The target was a 3-keto-disaccharide hydrolase domain-containing protein from Cytophagales.

Target sequence (possibly one domain of the protein): MTLRLLPVYACWLMVTPAMAQSSAKWQSLFNGKDLSGWETYLDKPYAKDGENDKTPSIGLNNDPNHVFSVVTVDGKPALRISGETFGGINTLADYGNYHLRMEFKWGTKKWPPKLDRPRDSGLLYHSVGPHGTPMLWMESFELQVQEGDCGDYWGVMNVLADITARKTEKGAYVYDPSASIIQFQDKTPVGRSCLKNPDAEKPSGQWNVLELYCFGDTCVHVMNGKVNLVLTKTRHIVNGQVEPLTKGKLQIQSEGAEVFYRNIQLRNISQLPAELVK

Starting minibinder sequence: GIEERFREFVEIYSRGDREIYEFLNEKKPRIIAKLREAERLAGDDERLFRRYLKQIAMDFVEEFYRLAAA

Computed backbone of the complex, before any changes:
């Protein structure tokens, strides 16, 4: 039974009217026509062996080769990321306390320098601060989108998060809801990344459903309906002090592989679904 | 071998920037040491090796930018 089946007066003993009212409708972050509501940042064009030493970064809102464009794929509008130049596309607005759902499918094109690497992209969230200093992408938490690694966590710049994780014999950390809480922070023995569990991605060339739930300082990575990883106490260092990081922009990366994203939808939430927190 | 892995590392992570390319080549002994350690830790697990590669790359590229800003 959904909350929409309960009358407002009947819910106030079991579910407050605020929950019924806070079950916001889906909003589309991608209009299917253009890139309104988004901005782009692109690095230097690729050049072999550093041959391009004086070319500046392409920069903000400049995309001469259409790395980011709107196309039709399988009869529906999609955001195409060509992968040709490293960079990203990000929302103009900040978001917090949300359920994000989108679909992605790998294309066939790959570009140097990653011709022989797994296809790579990524969803960066709670993104704050500038582009390109010192990292190409804004400070953020990453839900990885890379062949074989979809759902992994990577921290970008000065972020920290807690994850229940186990350490493998080879030294990697893997999400395990029954394990101890581990703090992830760059430049510590633990480091900035954690492997998803389970592996739920579909073969390349098929559409995957990617979901991200963020509520308070908890973020949940979901791939094709399976919880891959849960972050808690999302935070970052600002002027030497640890502060909560629970809101920011959404970024999608261009990293050498063609990828299509569609049905990029977000709704505000007032709690995490109960099934995700168990 | 390790020399080819180093050349590929520099090609990917310099991203066409001459100054980053020169910086990574200047740090070759340190990068090769970390690549060899990553090989020992990962063994035949190519996915894990690529995870270590990404970490090494982020560390050195961040070092480059910090020194350039100083």
């Amino acid at each position: 039974m959904t909350l929409r089946l309960l009358p407002v007066y009947a819910c106030w003993l079991m579910v407050t009217p605020a929950m019924a009212q806070s079950s916001a409708k889906w909003q589309s972050l991608f209009n299917g026509k253009d890139l309104s509501g988004w901005e782009t940042y692109l690095d230097k064009p690729y050049a072999k062996d550093g041959e391009n030493d004086k070319t500046p970064s392409i920069g903000l809102n400049n995309d001469p080769n259409h790395v980011f464009s709107v196309v039709t794929v399988d009869g529906k509008p999609a955001l195409r990321i060509s992968g040709e130049t490293f960079g990203g596309i990000n929302t103009l607005a900040d978001y917090g306390n949300y359920h994000l759902r989108m679909e992605f499918k790998w294309g066939t094109k790959k570009w140097p320098p990653k011709l022989d690497r797994p296809r790579d992209s990524g969803l960066l969230y709670h993104s704050v601060g500038p582009h390109g200093t010192p990292m190409l992408w804004m400070e953020s938490f990453e839900l990885q989108v890379q062949e074989g690694d979809c759902g992994d966590y990577w921290g970008v710049m000065n972020v920290l998060a807690d994850i229940t994780a186990r350490k493998t014999e080879k030294g990697a950390y893997v999400y395990d809801p029954s394990a101890s809480i581990i703090q992830f922070q760059d430049k510590t023995p633990v480091g900035r990344s954690c492997l998803k569990n389970p592996d739920a991605e579909k073969p390349s060339g098929q559409w995957n459903v990617l979901e991200l739930y963020c509520f308070g300082d908890t973020c949940v990575h979901v791939m094709n309906g399976k919880v891959n990883l849960v972050l808690t106490k999302t935070r970052h260092i600002v002027n030497g002090q640890v502060e909560p990081l629970t809101k920011g922009k959404l970024q999608i990366q261009s990293e050498g592989a063609e990828v299509f994203y569609r049905n990029i939808q977000l709704r505000n939430i007032s709690q995490l679904p109960a099934e995700l927190v168990k | 071998g390790i020399e080819e892995r180093f050349r590929e590392f520099v090609e990917i992570y310099s991203r066409g920037d001459r100054e980053i390319y020169e910086f990574l080549n200047e740090k070759k002994p340190r990068i090769i040491a970390k690549l060899r350690e990553a090989e020992r830790l990962a063994g035949d697990d190519e996915r894990l090796f690529r995870r270590y590669l990404k970490q090494i790359a982020m560390d050195f590229v961040e070092e480059f930018y910090r020194l350039a800003a100083a």

All structures were computed, and each outcome came from comparing predicted interfaces rather than from measurement.

## Round 1: E11P

The predicted effect of E11P on binding was neutral, and the starting sequence remained the working design. In the binder's first helix, Glu11 had hydrogen-bonded to and rested against target Tyr46, while sitting near the like charge of target Asp49. Proline only grazed target Tyr46 and Pro113, and contacts elsewhere lapsed, including a salt bridge from binder Lys54 to target Glu142. Relief of the charge repulsion may have offset these losses.

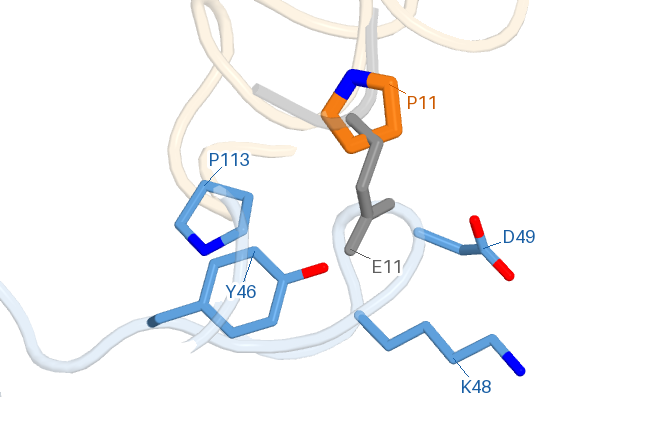
E11P near target Tyr46, Asp49 and Pro113, with the old side chain in gray, the new one in orange and target residues in blue. The close-ups each come from a single predicted structure, whose polar contacts are dashed; the description keeps to bonds found in a majority of the models.

## Round 2: G16L

Predicted binding after G16L was weaker, so glycine stayed. Gly16, in the loop after the binder's first helix, had lightly brushed target Ala47, Gly50, Asn52 and Asp53. Leucine settled against target Lys44 and Tyr46, while binder Ile12 lost its packing with target Lys114. A purely hydrophobic side chain may have been a poor match for this largely polar target loop.

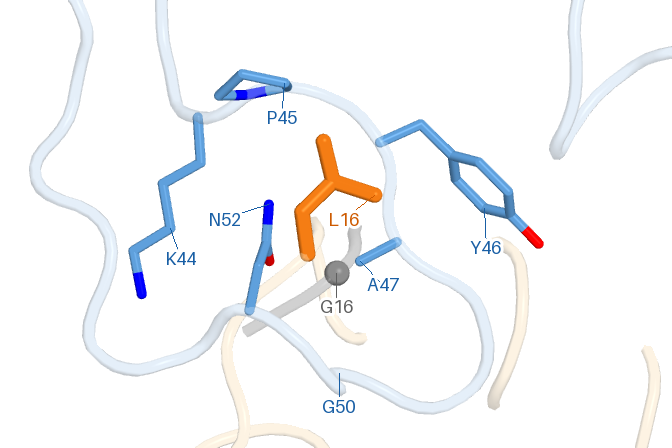
G16L beside target Lys44, Tyr46, Ala47, Gly50 and Asn52.

## Round 3: R47Y

R47Y left the design a weaker predicted binder and was dropped. Arg47, in the binder's third helix, had formed a salt bridge with target Asp149 and a hydrogen bond to the backbone of target Gly148. The tyrosine variant could not be placed reliably on the target, so it was unclear whether the cost came from removing those bonds or from adding a rigid aromatic ring.

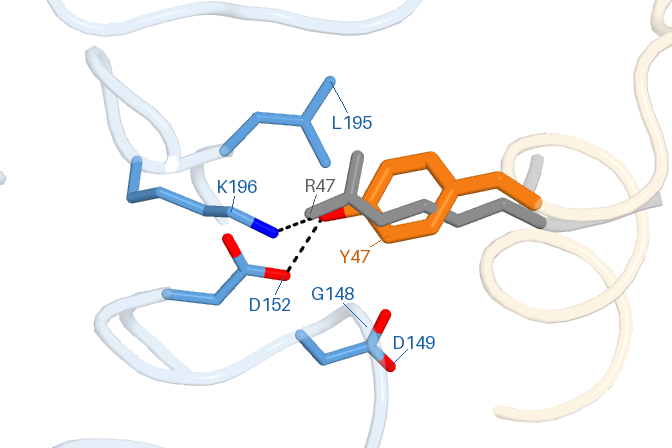
R47Y with target Gly148, Asp149 and Lys196.

## Round 4: E11V

This round examined E11V. Modelled binding was essentially unaffected, and the working design did not change. Valine gave up the glutamate's hydrogen bond and packing with target Tyr46, removed the negative charge near target Asp49, and made only glancing contact with target Tyr46 and Pro113. Together with the proline result, this suggested that binder Glu11 contributed little on balance.

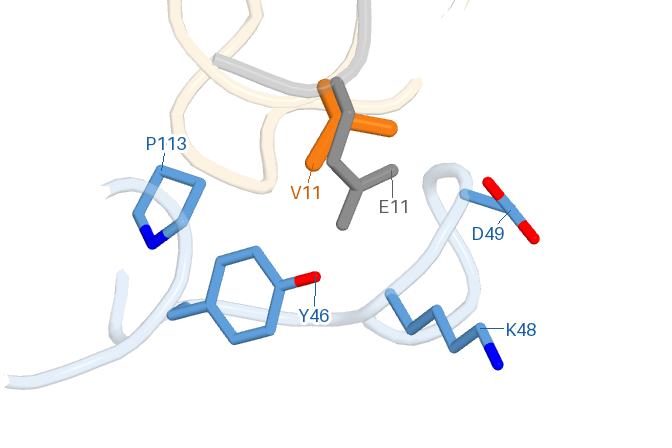
E11V alongside target Tyr46, Asp49 and Pro113.

## Round 5: I12V

With I12V in place, the binder was predicted to roughly match the working design, which kept isoleucine. Ile12, in the binder's first helix, had nestled against target Pro113, Lys114 and Arg117. Valine, one carbon smaller, retained only the Lys114 contact. Binder Glu8 lost its salt bridge with target Arg117 while binder Asp59 gained one with target Arg192, changes that may have cancelled out.

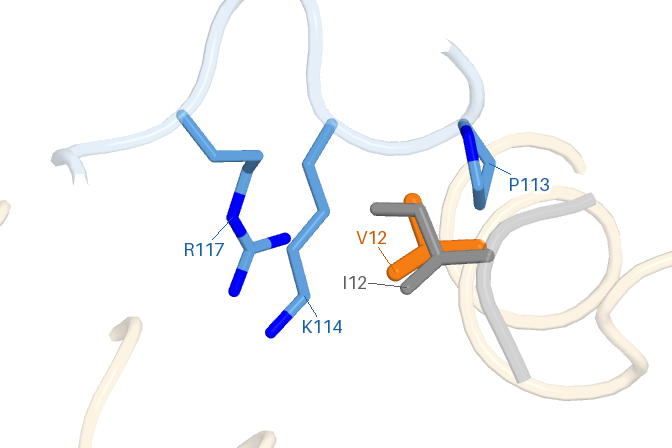
I12V next to target Pro113, Lys114 and Arg117.

## Round 6: G43Y

The computed effect of G43Y on binding was unfavorable, and it was set aside. In the loop between the binder's second and third helices, glycine and tyrosine alike scarcely reached target Lys170. Binder Asp59 even gained a salt bridge with target Arg192, so the contacts did not explain the decline. The loop may have needed backbone angles that glycine adopts more easily.

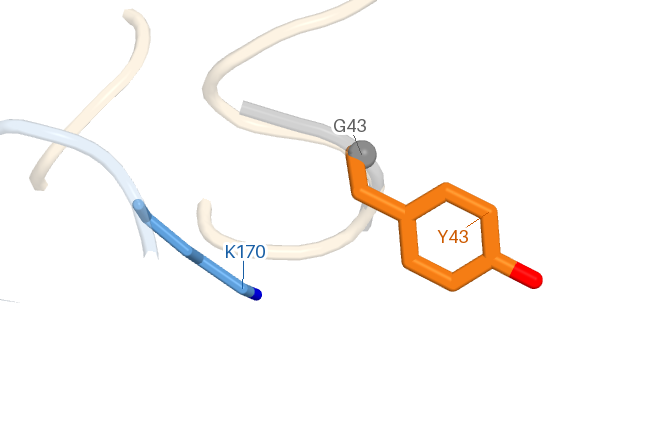
G43Y with target Lys170.

## Round 7: I12W

Binding after I12W was predicted to be weaker, and isoleucine again stayed. Binder Ile12 had fitted against target Pro113, Lys114 and Arg117, whereas the tryptophan variant had no dependable modelled placement. Since valine had been tolerated, the site plausibly suited a modest aliphatic side chain and lacked room for an indole ring.

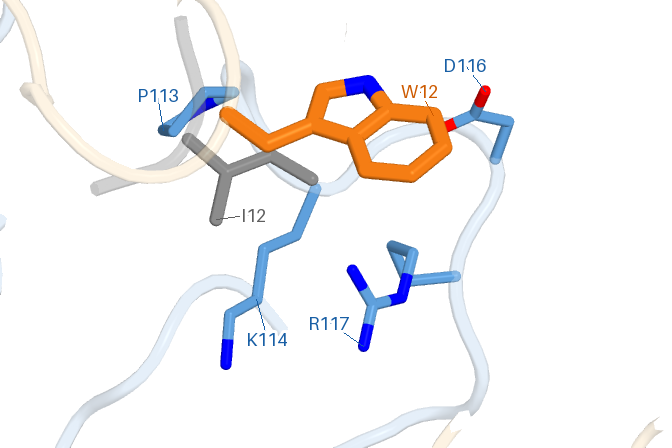
I12W among target Pro113, Lys114, Asp116 and Arg117.

## Round 8: E62H

E62H made the design a weaker binder in the prediction and was not kept. Glu62, in the binder's third helix, had formed salt bridges with target Lys187 and Arg192 and leaned on target Met135, although it also lay near the like charge of target Asp186. The histidine variant's position on the target was uncertain. A mostly uncharged ring would probably have been a poor replacement for a carboxylate reaching toward basic residues.

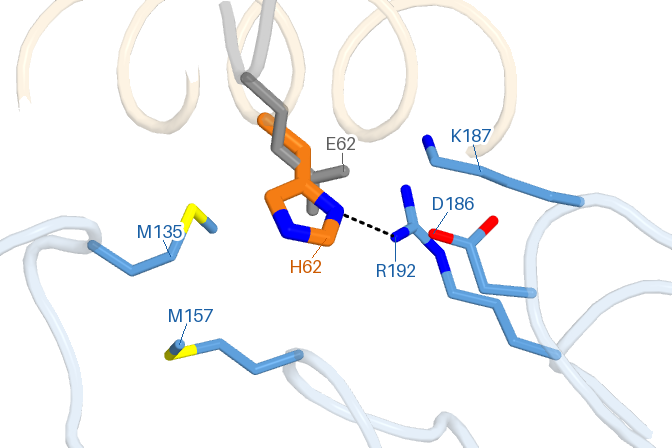
E62H near target Met135, Asp186, Lys187 and Arg192.

## Round 9: D45P

Here D45P was examined. It greatly diminished predicted binding and was discarded. Asp45, in the loop leading into the binder's third helix, had made only marginal contact with target Lys170, too little to explain so large a drop. No trustworthy arrangement of the complex emerged with proline, whose constrained backbone and missing amide hydrogen may have distorted the loop.

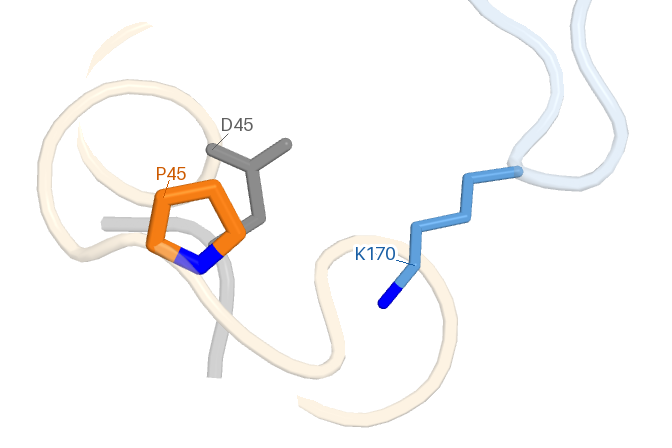
D45P laid onto the earlier design's pose, with target Lys170.

## Round 10: Q55G

With Q55G in place, the binder was predicted to outbind the working design, and it took over that role. Gln55, midway along the binder's third helix, had hydrogen-bonded to target Asp186 and lain against target Arg192. Glycine merely skimmed target Trp154.

Elsewhere, binder Tyr52 gained a hydrogen bond to the backbone of target Ala172 and binder Asp59 a salt bridge with target Arg192, while binder Arg51 lost a hydrogen bond to target Ser193. Glycine usually destabilizes a helix, but removing this side chain may have let its neighbors sit better against the target.

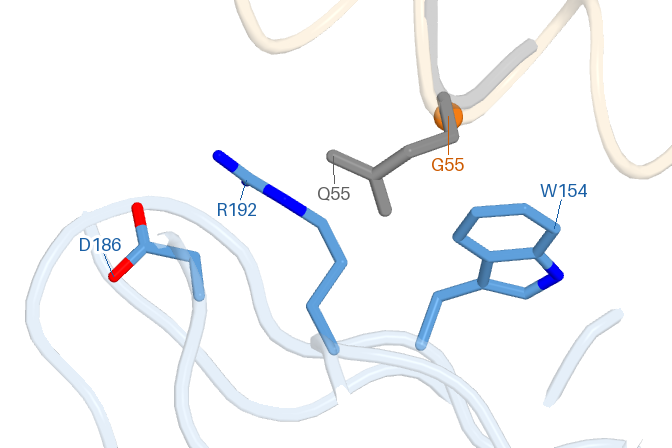
Q55G facing target Trp154, Asp186 and Arg192.

## Round 11: L53M

The predicted effect of L53M on binding was favorable, and it joined Q55G in the working design. Leu53, in the binder's third helix, had hardly reached target Arg117, and methionine made no consistent target contact. However, binder Arg51 recovered its hydrogen bond to target Ser193, and binder Met58 gained packing with target Val156. Binder Glu62 traded its salt bridge with target Lys187 for a hydrogen bond to the backbone of target Met157. The flexible, unbranched methionine may have helped indirectly by adjusting how the helix sat.

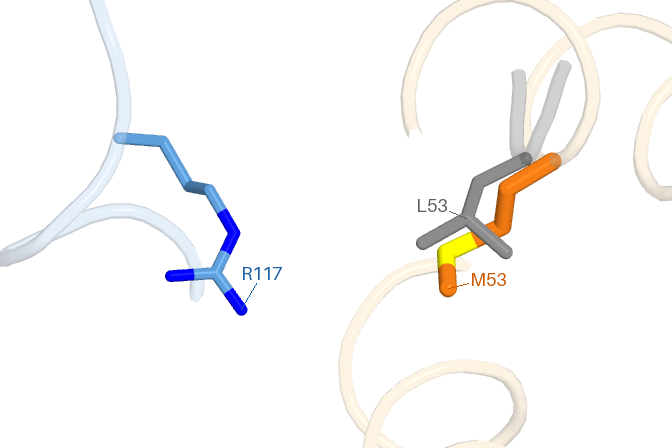
L53M with target Arg117.

## Round 12: R47N

Modelled binding after R47N was about the same, so arginine was retained. Asparagine gave up binder Arg47's bonds to target Gly148 and Asp149 and only brushed target Pro118. Binder Glu62 also lost its contacts with target Met157. The arginine's bonds thus appeared dispensable in this design, suggesting that the earlier tyrosine had suffered more from its own bulk or shape.

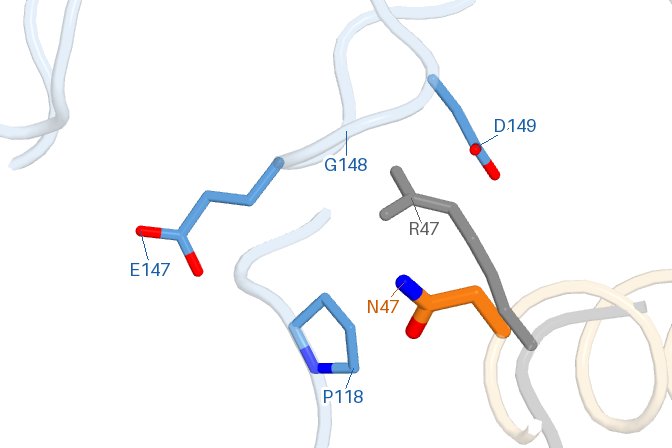
R47N beside target Pro118, Gly148 and Asp149.

## Round 13: G16R

G16R left the design an about equally good predicted binder and was not carried forward. Binder Gly16 by then made a backbone hydrogen bond to target Asn52. Arginine preserved it and added packing with target Tyr46 and Gly50, but binder Glu11 and Tyr21 lost their packing with target Tyr46 and Asp49, respectively. Size alone therefore seemed unlikely to explain leucine's earlier result, although the two substitutions were made in different working designs.

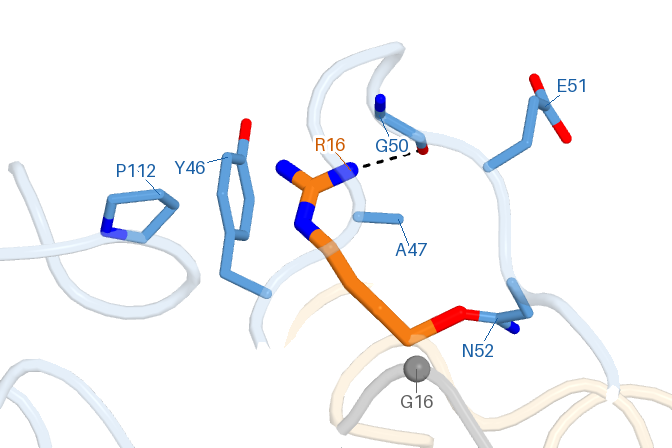
G16R alongside target Tyr46, Gly50 and Asn52.

## Round 14: Y21A

This round examined Y21A. It enhanced predicted binding and entered the working design. Tyr21, in the binder's second helix, had pressed against target Asp49, whereas alanine had no lasting contact with the target. Binder Glu11 also lost its contacts with target Tyr46 and no longer sat close to target Asp49. Freeing that aspartate from both a bulky ring and a nearby negative charge may have outweighed the lost contacts.

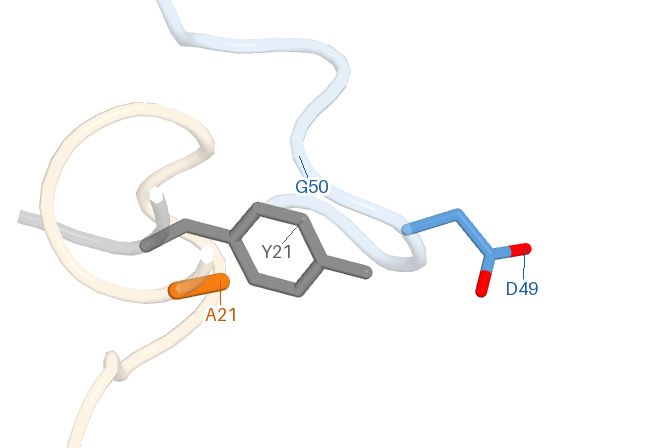
Y21A near target Asp49 and Gly50.

## Round 15: E39A

With E39A in place, the binder was expected to bind more strongly than the working design, and the substitution was kept. Neither glutamate nor alanine at this position in the binder's second helix engaged the target consistently. The only new contact was packing between binder Asp59 and target Lys187, which left the gain largely unexplained. Alanine's strong helix preference or the removal of a charge may have contributed.

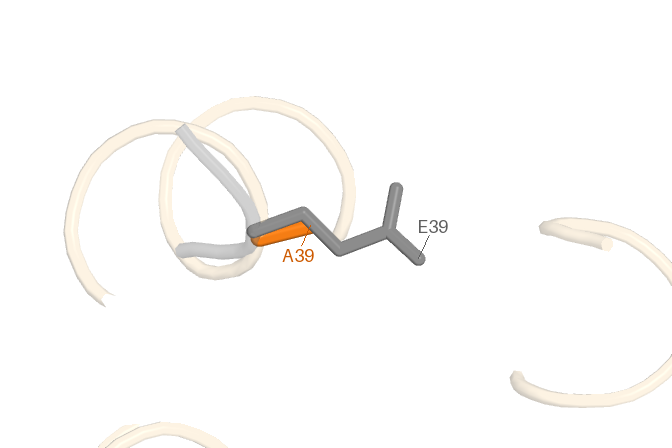
E39A, with no target residue close enough to be drawn.

## Round 16: E62D

The computed effect of E62D on binding was unfavorable, so binder Glu62 stayed. Aspartate preserved the salt bridge with target Arg192 and remained near the like charge of target Asp186. Being one methylene shorter, it apparently could not reach target Met157, and both the packing there and the hydrogen bond to that residue's backbone disappeared. Alongside the histidine result, this suggested that the position needed length as well as charge.

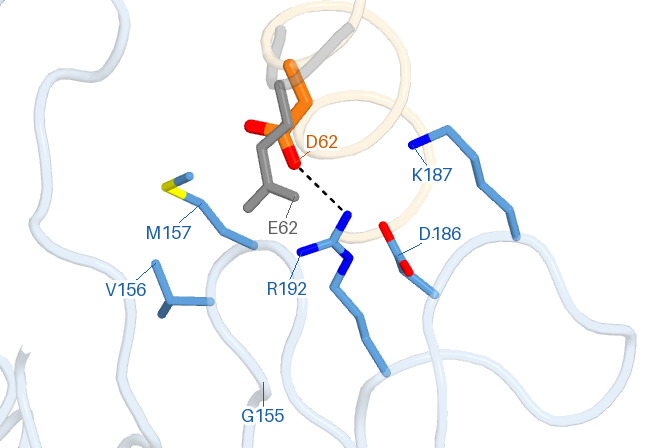
E62D with target Met157, Asp186, Lys187 and Arg192.

## The best design and what the predictions favored

The best design combined Y21A, E39A, L53M and Q55G, and its predicted binding ranked far above that of the start.

Final sequence: GIEERFREFVEIYSRGDREIAEFLNEKKPRIIAKLREAARLAGDDERLFRRYMKGIAMDFVEEFYRLAAA

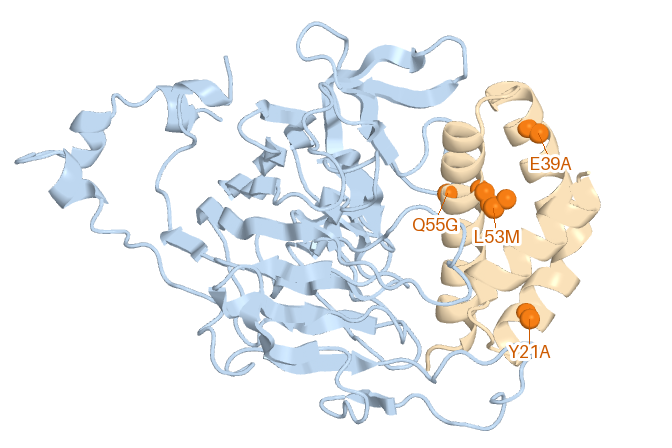
The whole final complex, with the target in pale blue, the binder in pale orange and the side chains that differ from the start as orange spheres.

The final interface was modelled with confidence, and the binder's third helix carried most of it. Binder Arg51, Lys54 and Met58 laid long side chains against target Trp154, with Arg51 also forming a salt bridge to target Asp152. Binder Tyr52 hydrogen-bonded to the target backbone at Lys170 and Ala172, binder Tyr65 covered target Pro134 and Met135, and binder Asp59 and Arg66 paired with target Arg192 and Asp186. Outside that helix, binder Glu8, Arg15, Asp17 and Arg18 met opposite charges on target loops. None of these binder positions was varied, so their importance was inferred from contacts alone.

Among the binder positions that were varied, the predictions favored glutamate at 62, able to reach both target Arg192 and Met157, and a modest branched hydrophobic residue at 12. They preferred small residues at 55 and 21, even at the cost of direct contacts, along with methionine at 53 and alanine at 39, both apparently acting indirectly. Position 11 tolerated proline or valine, 47 accepted arginine or asparagine, and 16 accepted glycine or arginine.

The predictions argued against tryptophan at 12, leucine at 16, tyrosine at 43 or 47, histidine or aspartate at 62, and above all proline at 45, in the loop leading into the binder's main interface helix.